The target is hydroxymethylpyrimidine kinase from Pseudomonadota.

Target sequence: MAVKRVLVIAGSDPSGGAGIARDVATLAAIGVEAAPVITAITAQTHERFAGFEAVRPEMVRAQIDAALVSGGIGAVKIGMLATAEIAAQVSEALANCERLPVVLDPVLASSSGGTLLDEEGRQVLRERLLPRVFLLTPNLGETAILTGMPAAPTAAGAKAQAERLHALGCRRVLVKDGHGSGEQSSDLLYVEGEQSVAFSAPRRSGSARGTGCTLSSAIAGQLARGMALEDAIRAARAQVLARLQAVAP

Starting nanobody, numbered sequentially along the chain: QVQLAESGGGLVQAGGSLRLSCAASGRTSGIVAMGWFRQAPGKERDFVAGIVFSSGSTYYADSVKGRFTITRDNYKNTLYLQMDSLKPEDTAVYYCKGVTQEPGVLGLVDVWGQGTLVTVSS

Backbone model:
């Protein structure tokens, strides 16, 4: 099979630490091309978020349609959606692409506390996108926002959050850093009707911004290459580690 | 699987018209998008026009905008390319492409027809 592409639906981040440019770089590192679809133009640094301008929803749809016509799409990575209207257009564009695995990184707020998807947009995400995704990759804070339940930083808390997300139609949930503390950092995969899987590593001090974007887009890239989900997660986690080592003092 | 068969090519004078057809057969319910590409002698295969099934949106290369029209007939599972105001530079083998979903394969798969020759004489 020819080299597959990942449809990347995300906002731009001029710092380069996250956003669509980071997703493209992550995919390129594993020999996977991106079909980038820009949802928003953000103004931010690593430390400060000044704002964003959402792309018109019809232009987001036009970008997706152009990528679909060009072909070779093996997976989708969704990050920042910006608005309810964009989320709805993304949902409509993907509705008839059932074999196309969607990895959703639920970008709801910036690390500095600014809202990146308001409640109307979050409701569209819950109702229309969650039932469609192949894998949701939330952290505990994002699970709390999506479910309306407090995020407890324990395995039991992560499991409860995953069960609520299953009830919202999301069969596969990878809760990032679900234990929250201790010497080990674990990502916890919950597949409805299956026993959970833990992916653990020693907790590292310090981290690069955008490790969530890197993890999600790397998983989508490995799925586009035909890798099974658990192996795709392991490979993506190794890639995140390599990035942390490359940018760490 | 999806199979594509083009027809309607031939020799035409500059300024003339042709209508290409692409009949899709097999498991056509999985088709997400279709399009036309062309390959002139000694050149790479270039995009001509495309249509996304879910939105009905159409896309055209700049060189054919206003002259070519892509349409489809859902009942016949057939894609058409109406080519008007033909120029000698439109001479090429025209290929139909389907972007499909196949059982047992995650992702979208490209399917190509065999091509049909269009020659535009000056």
């Amino acid at each position: 099979m020819a080299v597959k592409r990942v449809l990347v639906i995300a906002g731009s981040d001029p710092s380069g630490g996250a956003g669509i440019a980071r997703d493209v770089a992550t995919l390129a590192a594993i020999g996977v091309e991106a079909a980038p679809v820009i949802t928003a133009i953000t103004a931010q640094t690593h430390e400060r978020f000044a704002g964003f301008e959402a792309v018109r929803p019809e232009m987001v749809r036009a970008q997706i349609d152009a990528a679909l016509v060009s072909g070779g799409i093996g997976a989708v990575k969704i990050g920042m959606l910006a608005t309810a209207e964009i989320a709805a257009q993304v949902s409509e564009a993907l509705a008839n692409c059932e074999r196309l695995p969607v990895v959703l990184d639920p970008v709801l707020a910036s690390s500095s506390g600014g809202t990146l998807l308001d409640e109307e947009g979050r409701q569209v995400l819950r109702e229309r996108l969650l039932p469609r995704v192949f894998l949701l990759t939330p952290n505990l804070g994002e699970t709390a926002i999506l479910t309306g339940m407090p995020a407890a930083p324990t395995a039991a808390g992560a499991k409860a959050q995953a069960e609520r997300l299953h009830a919202l139609g999301c069969r596969r949930v990878l809760v990032k850093d679900g234990h929250g503390s201790g010497e080990q950092s674990s990502d916890l995969l919950y597949v409805e009707g299956e026993q959970s899987v833990a992916f653990s590593a020693p907790r590292r001090s310090g981290s690069a911004r955008g490790t969530g974007c890197t993890l999600s887009s790397a998983i989508a890239g490995q799925l586009a290459r035909g890798m099974a989900l658990e192996d795709a997660i392991r490979a993506a986690r190794a890639q995140v580690l390599a990035r942390l080592q490359a940018v760490a003092p | 699987q999806v199979q594509l068969a083009e027809s309607g090519g031939g020799l035409v004078q500059a300024g003339g018209s042709l209508r290409l057809s692409c009949a899709a057969s097999g498991r056509t319910s999985g088709i997400v998008a279709m399009g036309w590409f062309r390959q002139a002698p000694g050149k790479e295969r270039d995009f001509v026009a495309g249509i996304v099934f879910s939105s009905g949106s159409t896309y055209y290369a700049d060189s054919v905008k206003g002259r070519f029209t892509i349409t489809r007939d859902n009942y016949k599972n057939t894609l058409y390319l109406q080519m008007d105001s033909l120029k000698p530079e439109d001479t090429a083998v025209y290929y139909c492409k389907g972007v499909t979903q196949e059982p047992g394969v995650l992702g979208l798969v490209d399917v190509w027809g065999q091509g049909t020759l269009v020659t535009v004489s000056s």

All structures and binding effects described here are computed, not measured.

The first mutant has valine in place of Ala33 in CDR1 and isoleucine in place of Asp110 in CDR3. Ala33 rests against the target's Val69, and Asp110 hydrogen-bonds to the backbone of target Gly72. The predicted effect is negative, so the starting design remains the current lead. Valine adds contact with target Leu68, but isoleucine cannot make the aspartate's hydrogen bond, and the nanobody's Val105 loses its bond to target Arg99. The extra packing probably fails to repay these losses.

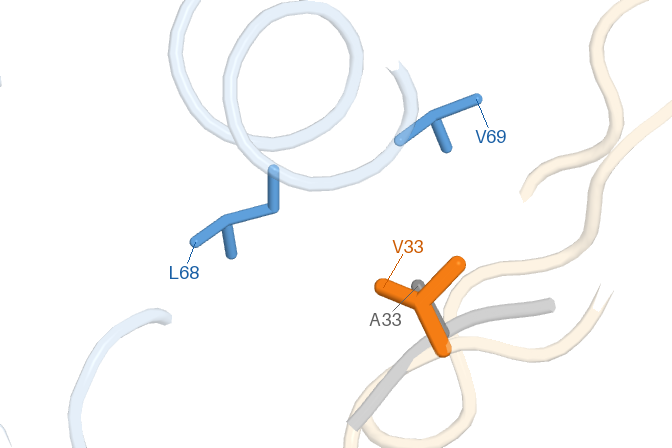
Valine (orange) in place of Ala33 (gray), with target Leu68 and Val69 in blue. These views use one predicted model apiece and draw its polar contacts as dashes; the text goes by what most predictions agree on, which may be fewer bonds.

Next come asparagine in place of Ser57 in CDR2 and tyrosine in place of Gly107 in CDR3. The serine hydrogen-bonds to target Asp65, while the glycine pairs backbone to backbone with target Arg99. This mutant is inferior by the score. Both bonds disappear, which may cost more than the tyrosine gains by leaning on target Lys4 and Gly74.

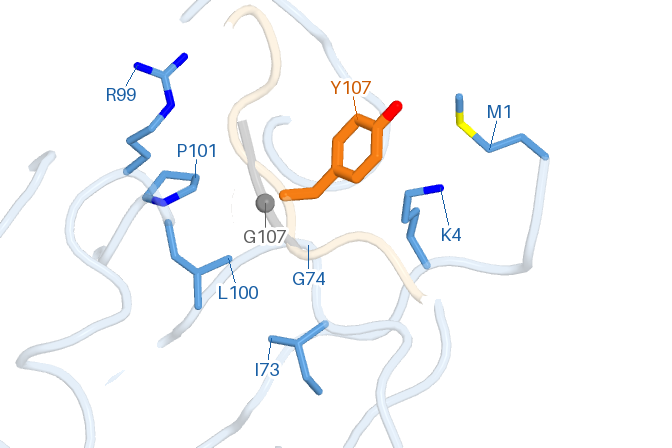
Tyrosine in place of Gly107, near target Lys4, Gly74 and Arg99.

Glutamine in place of Gly107 changes the same partner of Arg99, now with threonine in place of Val109, which only grazes target Met1 and Lys4. The pair is predicted to impair binding severely. No reliable binding arrangement emerges, so there are no new contacts to interpret. Glycine permits unusual backbone angles, which the loop may need here.

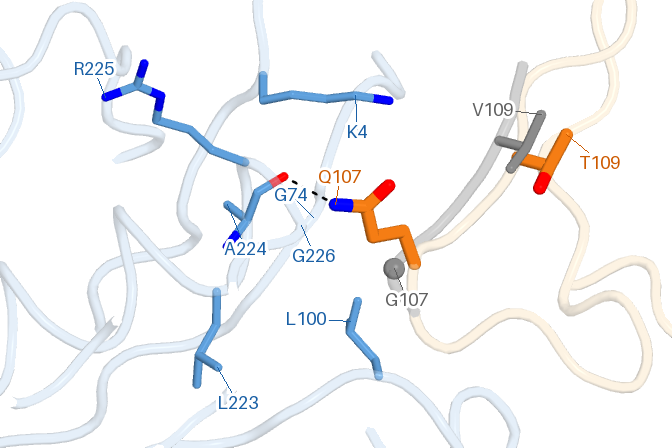
Glutamine in place of Gly107 and threonine in place of Val109, with target Lys4, Gly74 and Leu100.

Another mutant combines glutamate in place of Gly107 with isoleucine in place of Leu108. Beside the glycine's bond to Arg99, the leucine pairs with the backbone of target Ile73 and nestles against that residue and target Leu100. The predicted effect is strongly negative. The nanobody's placement becomes uncertain, perhaps because a side chain at 107 or branching close to the backbone at 108 distorts the loop.

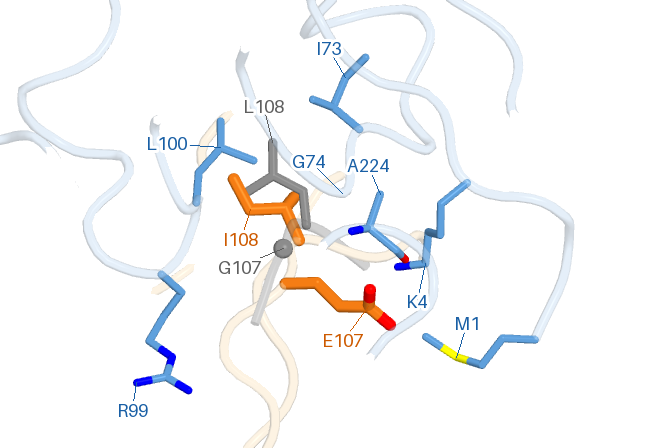
Glutamate in place of Gly107 and isoleucine in place of Leu108, overlaid on the current lead's pose near target Ile73, Arg99 and Leu100.

Glycine in place of Leu106 is then paired with phenylalanine in place of Leu108. The first leucine sits on the target's Pro101, the second on its Ile73 and Leu100. By the score, the mutant is far inferior. It has no trustworthy modelled complex, but removing one hydrophobic side chain and enlarging another could each spoil the fit.

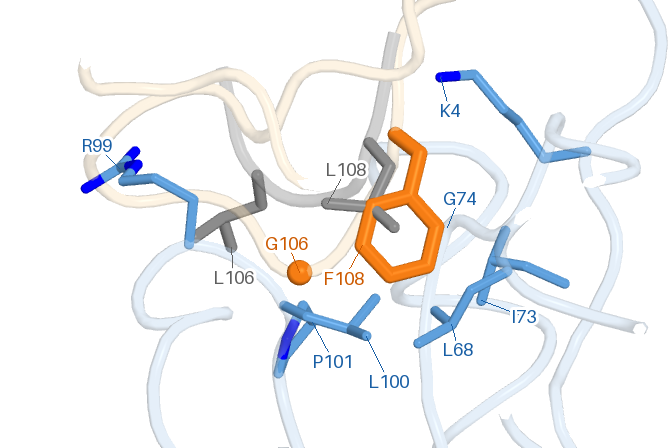
Glycine in place of Leu106 and phenylalanine in place of Leu108, overlaid on the current lead's pose near target Ile73, Leu100 and Pro101.

Proline in place of Gly107 and arginine in place of Asp110 alter the residues bonded to the target backbone at Arg99 and Gly72. Together they are predicted to impair binding greatly. The resulting structure is too uncertain to read, though proline restricts the backbone and lacks an amide hydrogen, and arginine cannot stand in for aspartate as a hydrogen-bond acceptor.

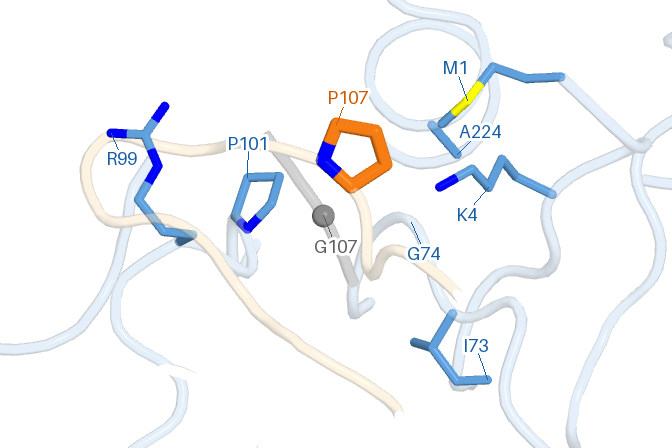
Proline in place of Gly107, overlaid on the current lead's pose beside target Lys4, Ile73 and Arg99.

The next mutant carries methionine in place of Tyr59 in CDR2 and lysine in place of Gln101 in CDR3. Tyr59 lies on a target helix, covering Asp65, Ala66 and Val69 and bonding to the backbone of Ala62. Gln101 hydrogen-bonds to the target backbone at Asn96, Glu98 and Arg99. Here the predicted effect is negative. Methionine keeps the packing without the bond, while lysine forms a salt bridge with Glu98 but retains only the Asn96 backbone bond. Glutamine's amide, both donor and acceptor, may suit this target loop better than a charge does.

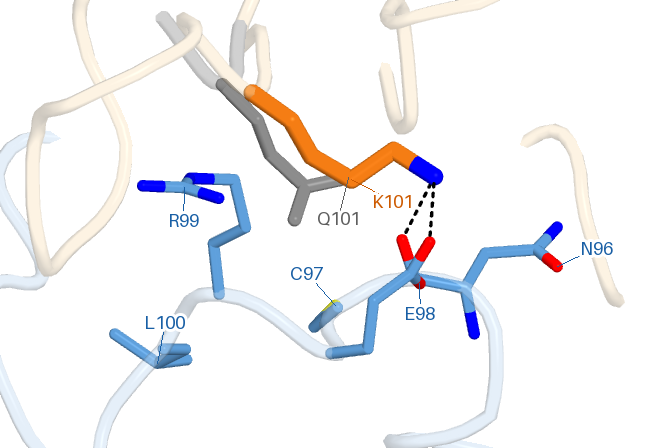
Lysine in place of Gln101, beside target Asn96, Glu98 and Arg99.

Glycine in place of Val52, a CDR2 residue touching target Asp65, is tried with leucine in place of Gly107, the backbone partner of Arg99. The result is markedly inferior by the score. No dependable pose is available to explain it, although the missing glycine at 107 is again a suspect.

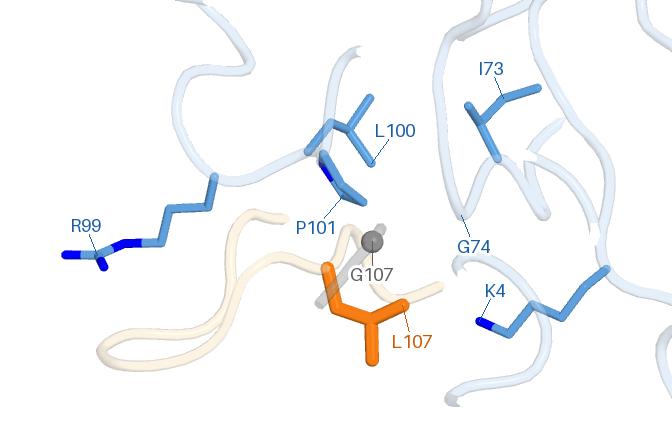
Leucine in place of Gly107, with target Lys4, Gly74 and Arg99.

Nearby in CDR3 come aspartate in place of Gly104 and isoleucine in place of Val105. Gly104 just brushes target Arg99, to which Val105 bonds through its backbone. These mutations are predicted to improve binding, and the mutant becomes the current lead. Both positions keep their contacts, while the nanobody's Pro103 gains a backbone bond to Arg99 and its Val52 reaches target Val69. Aspartate forms no salt bridge, so the benefit may come from a better-seated loop.

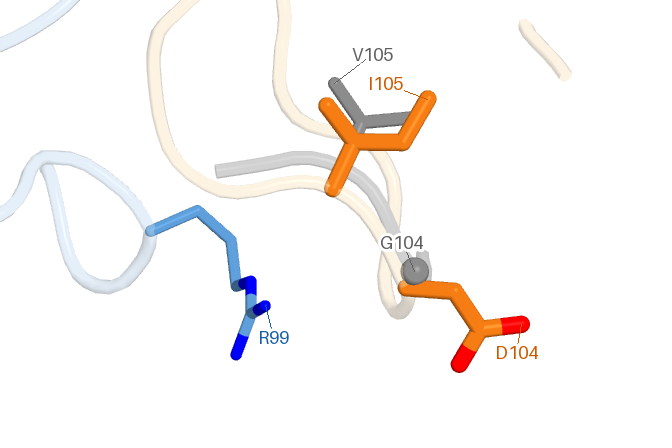
Aspartate in place of Gly104 and isoleucine in place of Val105, beside target Arg99.

Onto this background go methionine in place of Tyr59, which packs and bonds along the target helix, and tryptophan in place of Leu106, which now touches target Pro101 and Phe134. The predicted effect is positive, and both mutations join the current lead. Methionine still covers target Asp65, Ala66 and Val69, although the nanobody's Val52 slips off Val69. Tryptophan keeps the leucine's partners and adds Arg99, so its broad ring plausibly covers this patch more fully, but either mutation could contribute.

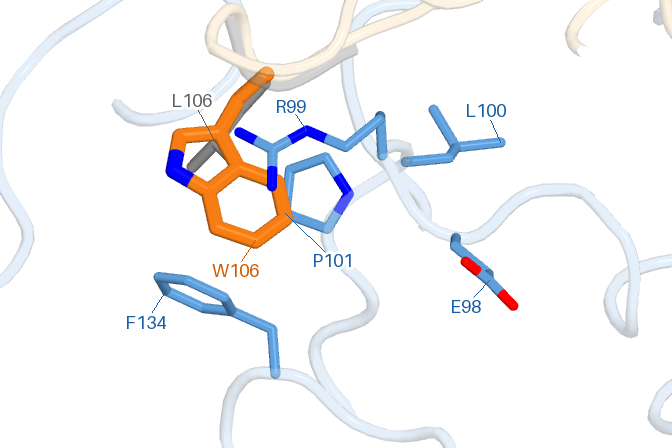
Tryptophan in place of Leu106, with target Arg99, Pro101 and Phe134.

Methionine in place of Ala33 and glutamine in place of Gly107 revisit the contacts with target Val69 and Arg99, respectively. The score rates this mutant far inferior to the current lead. Once more the nanobody cannot be placed with confidence, suggesting that the revised loop still needs its glycine, though crowding at 33 is also possible.

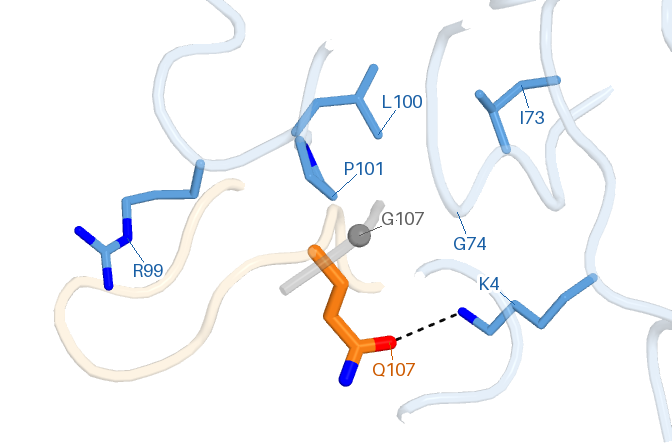
Glutamine in place of Gly107, near target Lys4, Arg99 and Pro101.

Next are leucine in place of Ile51, a CDR2 residue that skims target Val69, and isoleucine in place of the nanobody's Val99, a CDR3 residue resting on target Gly71. The predicted effect is neutral, and neither mutation is kept. Both new side chains make only glancing contact. The nanobody's Lys97 loses a bond to the Val69 backbone and its Asp110 leaves Gly71, apparently at little net cost.

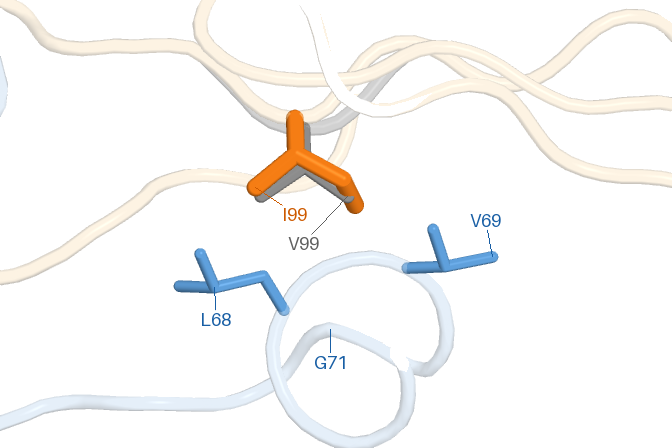
Isoleucine in place of Val99, near target Leu68, Val69 and Gly71.

Leucine in place of Phe53, which has no consistent target contact, is combined in CDR2 with tyrosine in place of Met59, which lies on target Asp65, Ala66 and Val69. This combination is predicted to impair binding. Tyrosine keeps the packing and bonds to the target backbone at Ala62 and Ala66, yet the nanobody's Phe47 and Lys97 lose hold of Val69, and its Asp110 of Gly71. Flexible methionine may let those residues settle more easily, although the mutation at 53 could also matter.

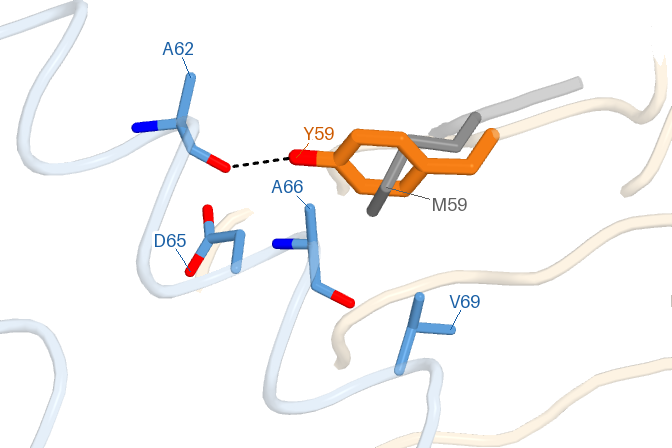
Tyrosine in place of Met59, with target Ala62, Asp65, Ala66 and Val69.

Leucine in place of Ile51, at the fringe of target Val69, now accompanies tyrosine in place of Ser54, a CDR2 residue hydrogen-bonded to target Arg61. The mutant is superior by the score and takes over as the current lead. Tyrosine trades Arg61 for a hydrogen bond to target Asp65 and spreads across the target's Asp65, Leu68, Glu92 and Ala93. Since Leu51 stays peripheral and was part of a neutral pair earlier, this aromatic bridge between helices is the likelier source of the gain.

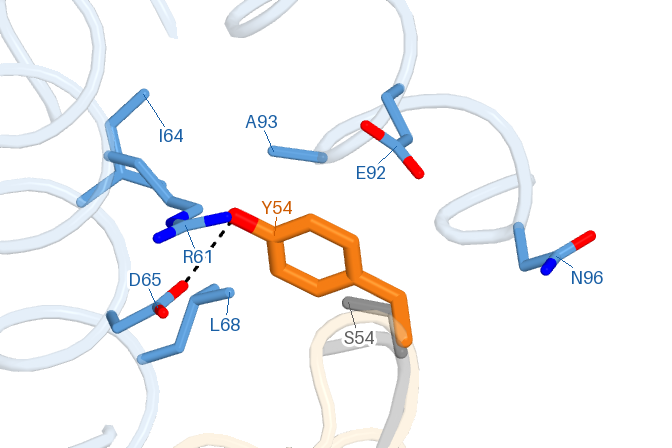
Tyrosine in place of Ser54, among target Arg61, Asp65, Leu68, Glu92 and Ala93.

Isoleucine in place of Gln101 is then paired with alanine in place of Leu108. The glutamine bonds to the backbone of target Asn96, Glu98 and Arg99, and the leucine's side chain fits against target Ile73 and Leu100. The predicted effect is sharply negative. Isoleucine keeps the glutamine's packing but loses its bonds, while alanine keeps the backbone bonds to target Lys4 and Ile73 but loses the packing. The nanobody's Ile105 also lets go of Arg99. This stretch seems to need polar and hydrophobic contacts together.

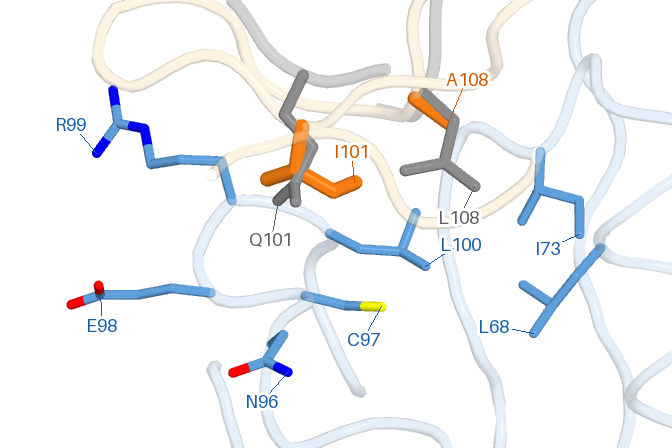
Isoleucine in place of Gln101 and alanine in place of Leu108, with target Ile73, Asn96, Arg99 and Leu100.

The best design overall carries Leu51, Tyr54, Met59, Asp104, Ile105 and Trp106. It is far superior to the start by the score, and its interface is predicted with confidence.

Final sequence: QVQLAESGGGLVQAGGSLRLSCAASGRTSGIVAMGWFRQAPGKERDFVAGLVFYSGSTMYADSVKGRFTITRDNYKNTLYLQMDSLKPEDTAVYYCKGVTQEPDIWGLVDVWGQGTLVTVSS

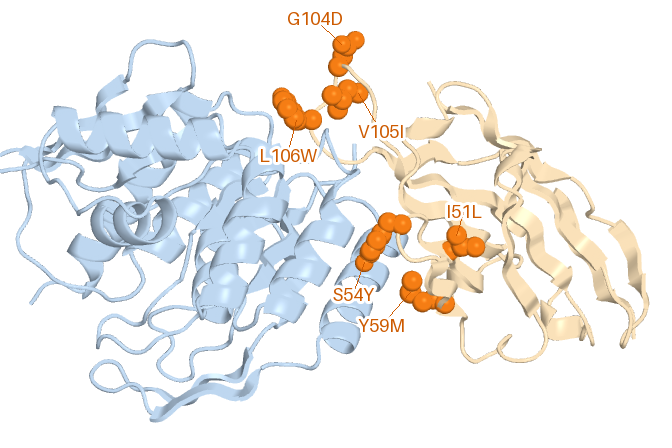
The whole final complex, with the target pale blue, the nanobody pale orange and the mutated side chains as orange spheres.

On this target's helices, the predictions favor broad packing with hydrogen bonds to Asp65. The nanobody supplies these through an aromatic Tyr54, small polar Ser55 and Ser57, and a flexible, hydrophobic Met59, with Ala33 and framework Phe47 against target Val69. Along the target's loops, they favor bonds to exposed backbone from the nanobody's Lys97 and the amide of Gln101, a large aromatic at 106, leucine at 108, and a CDR3 backbone that holds target Arg99, as it does with Asp104 and Ile105.

Mutations always come in pairs here, so single-position preferences remain inferences. Still, the predictions argue against giving up backbone hydrogen bonds for bulk or charge, against reshaping Leu108, and most consistently against replacing Gly107.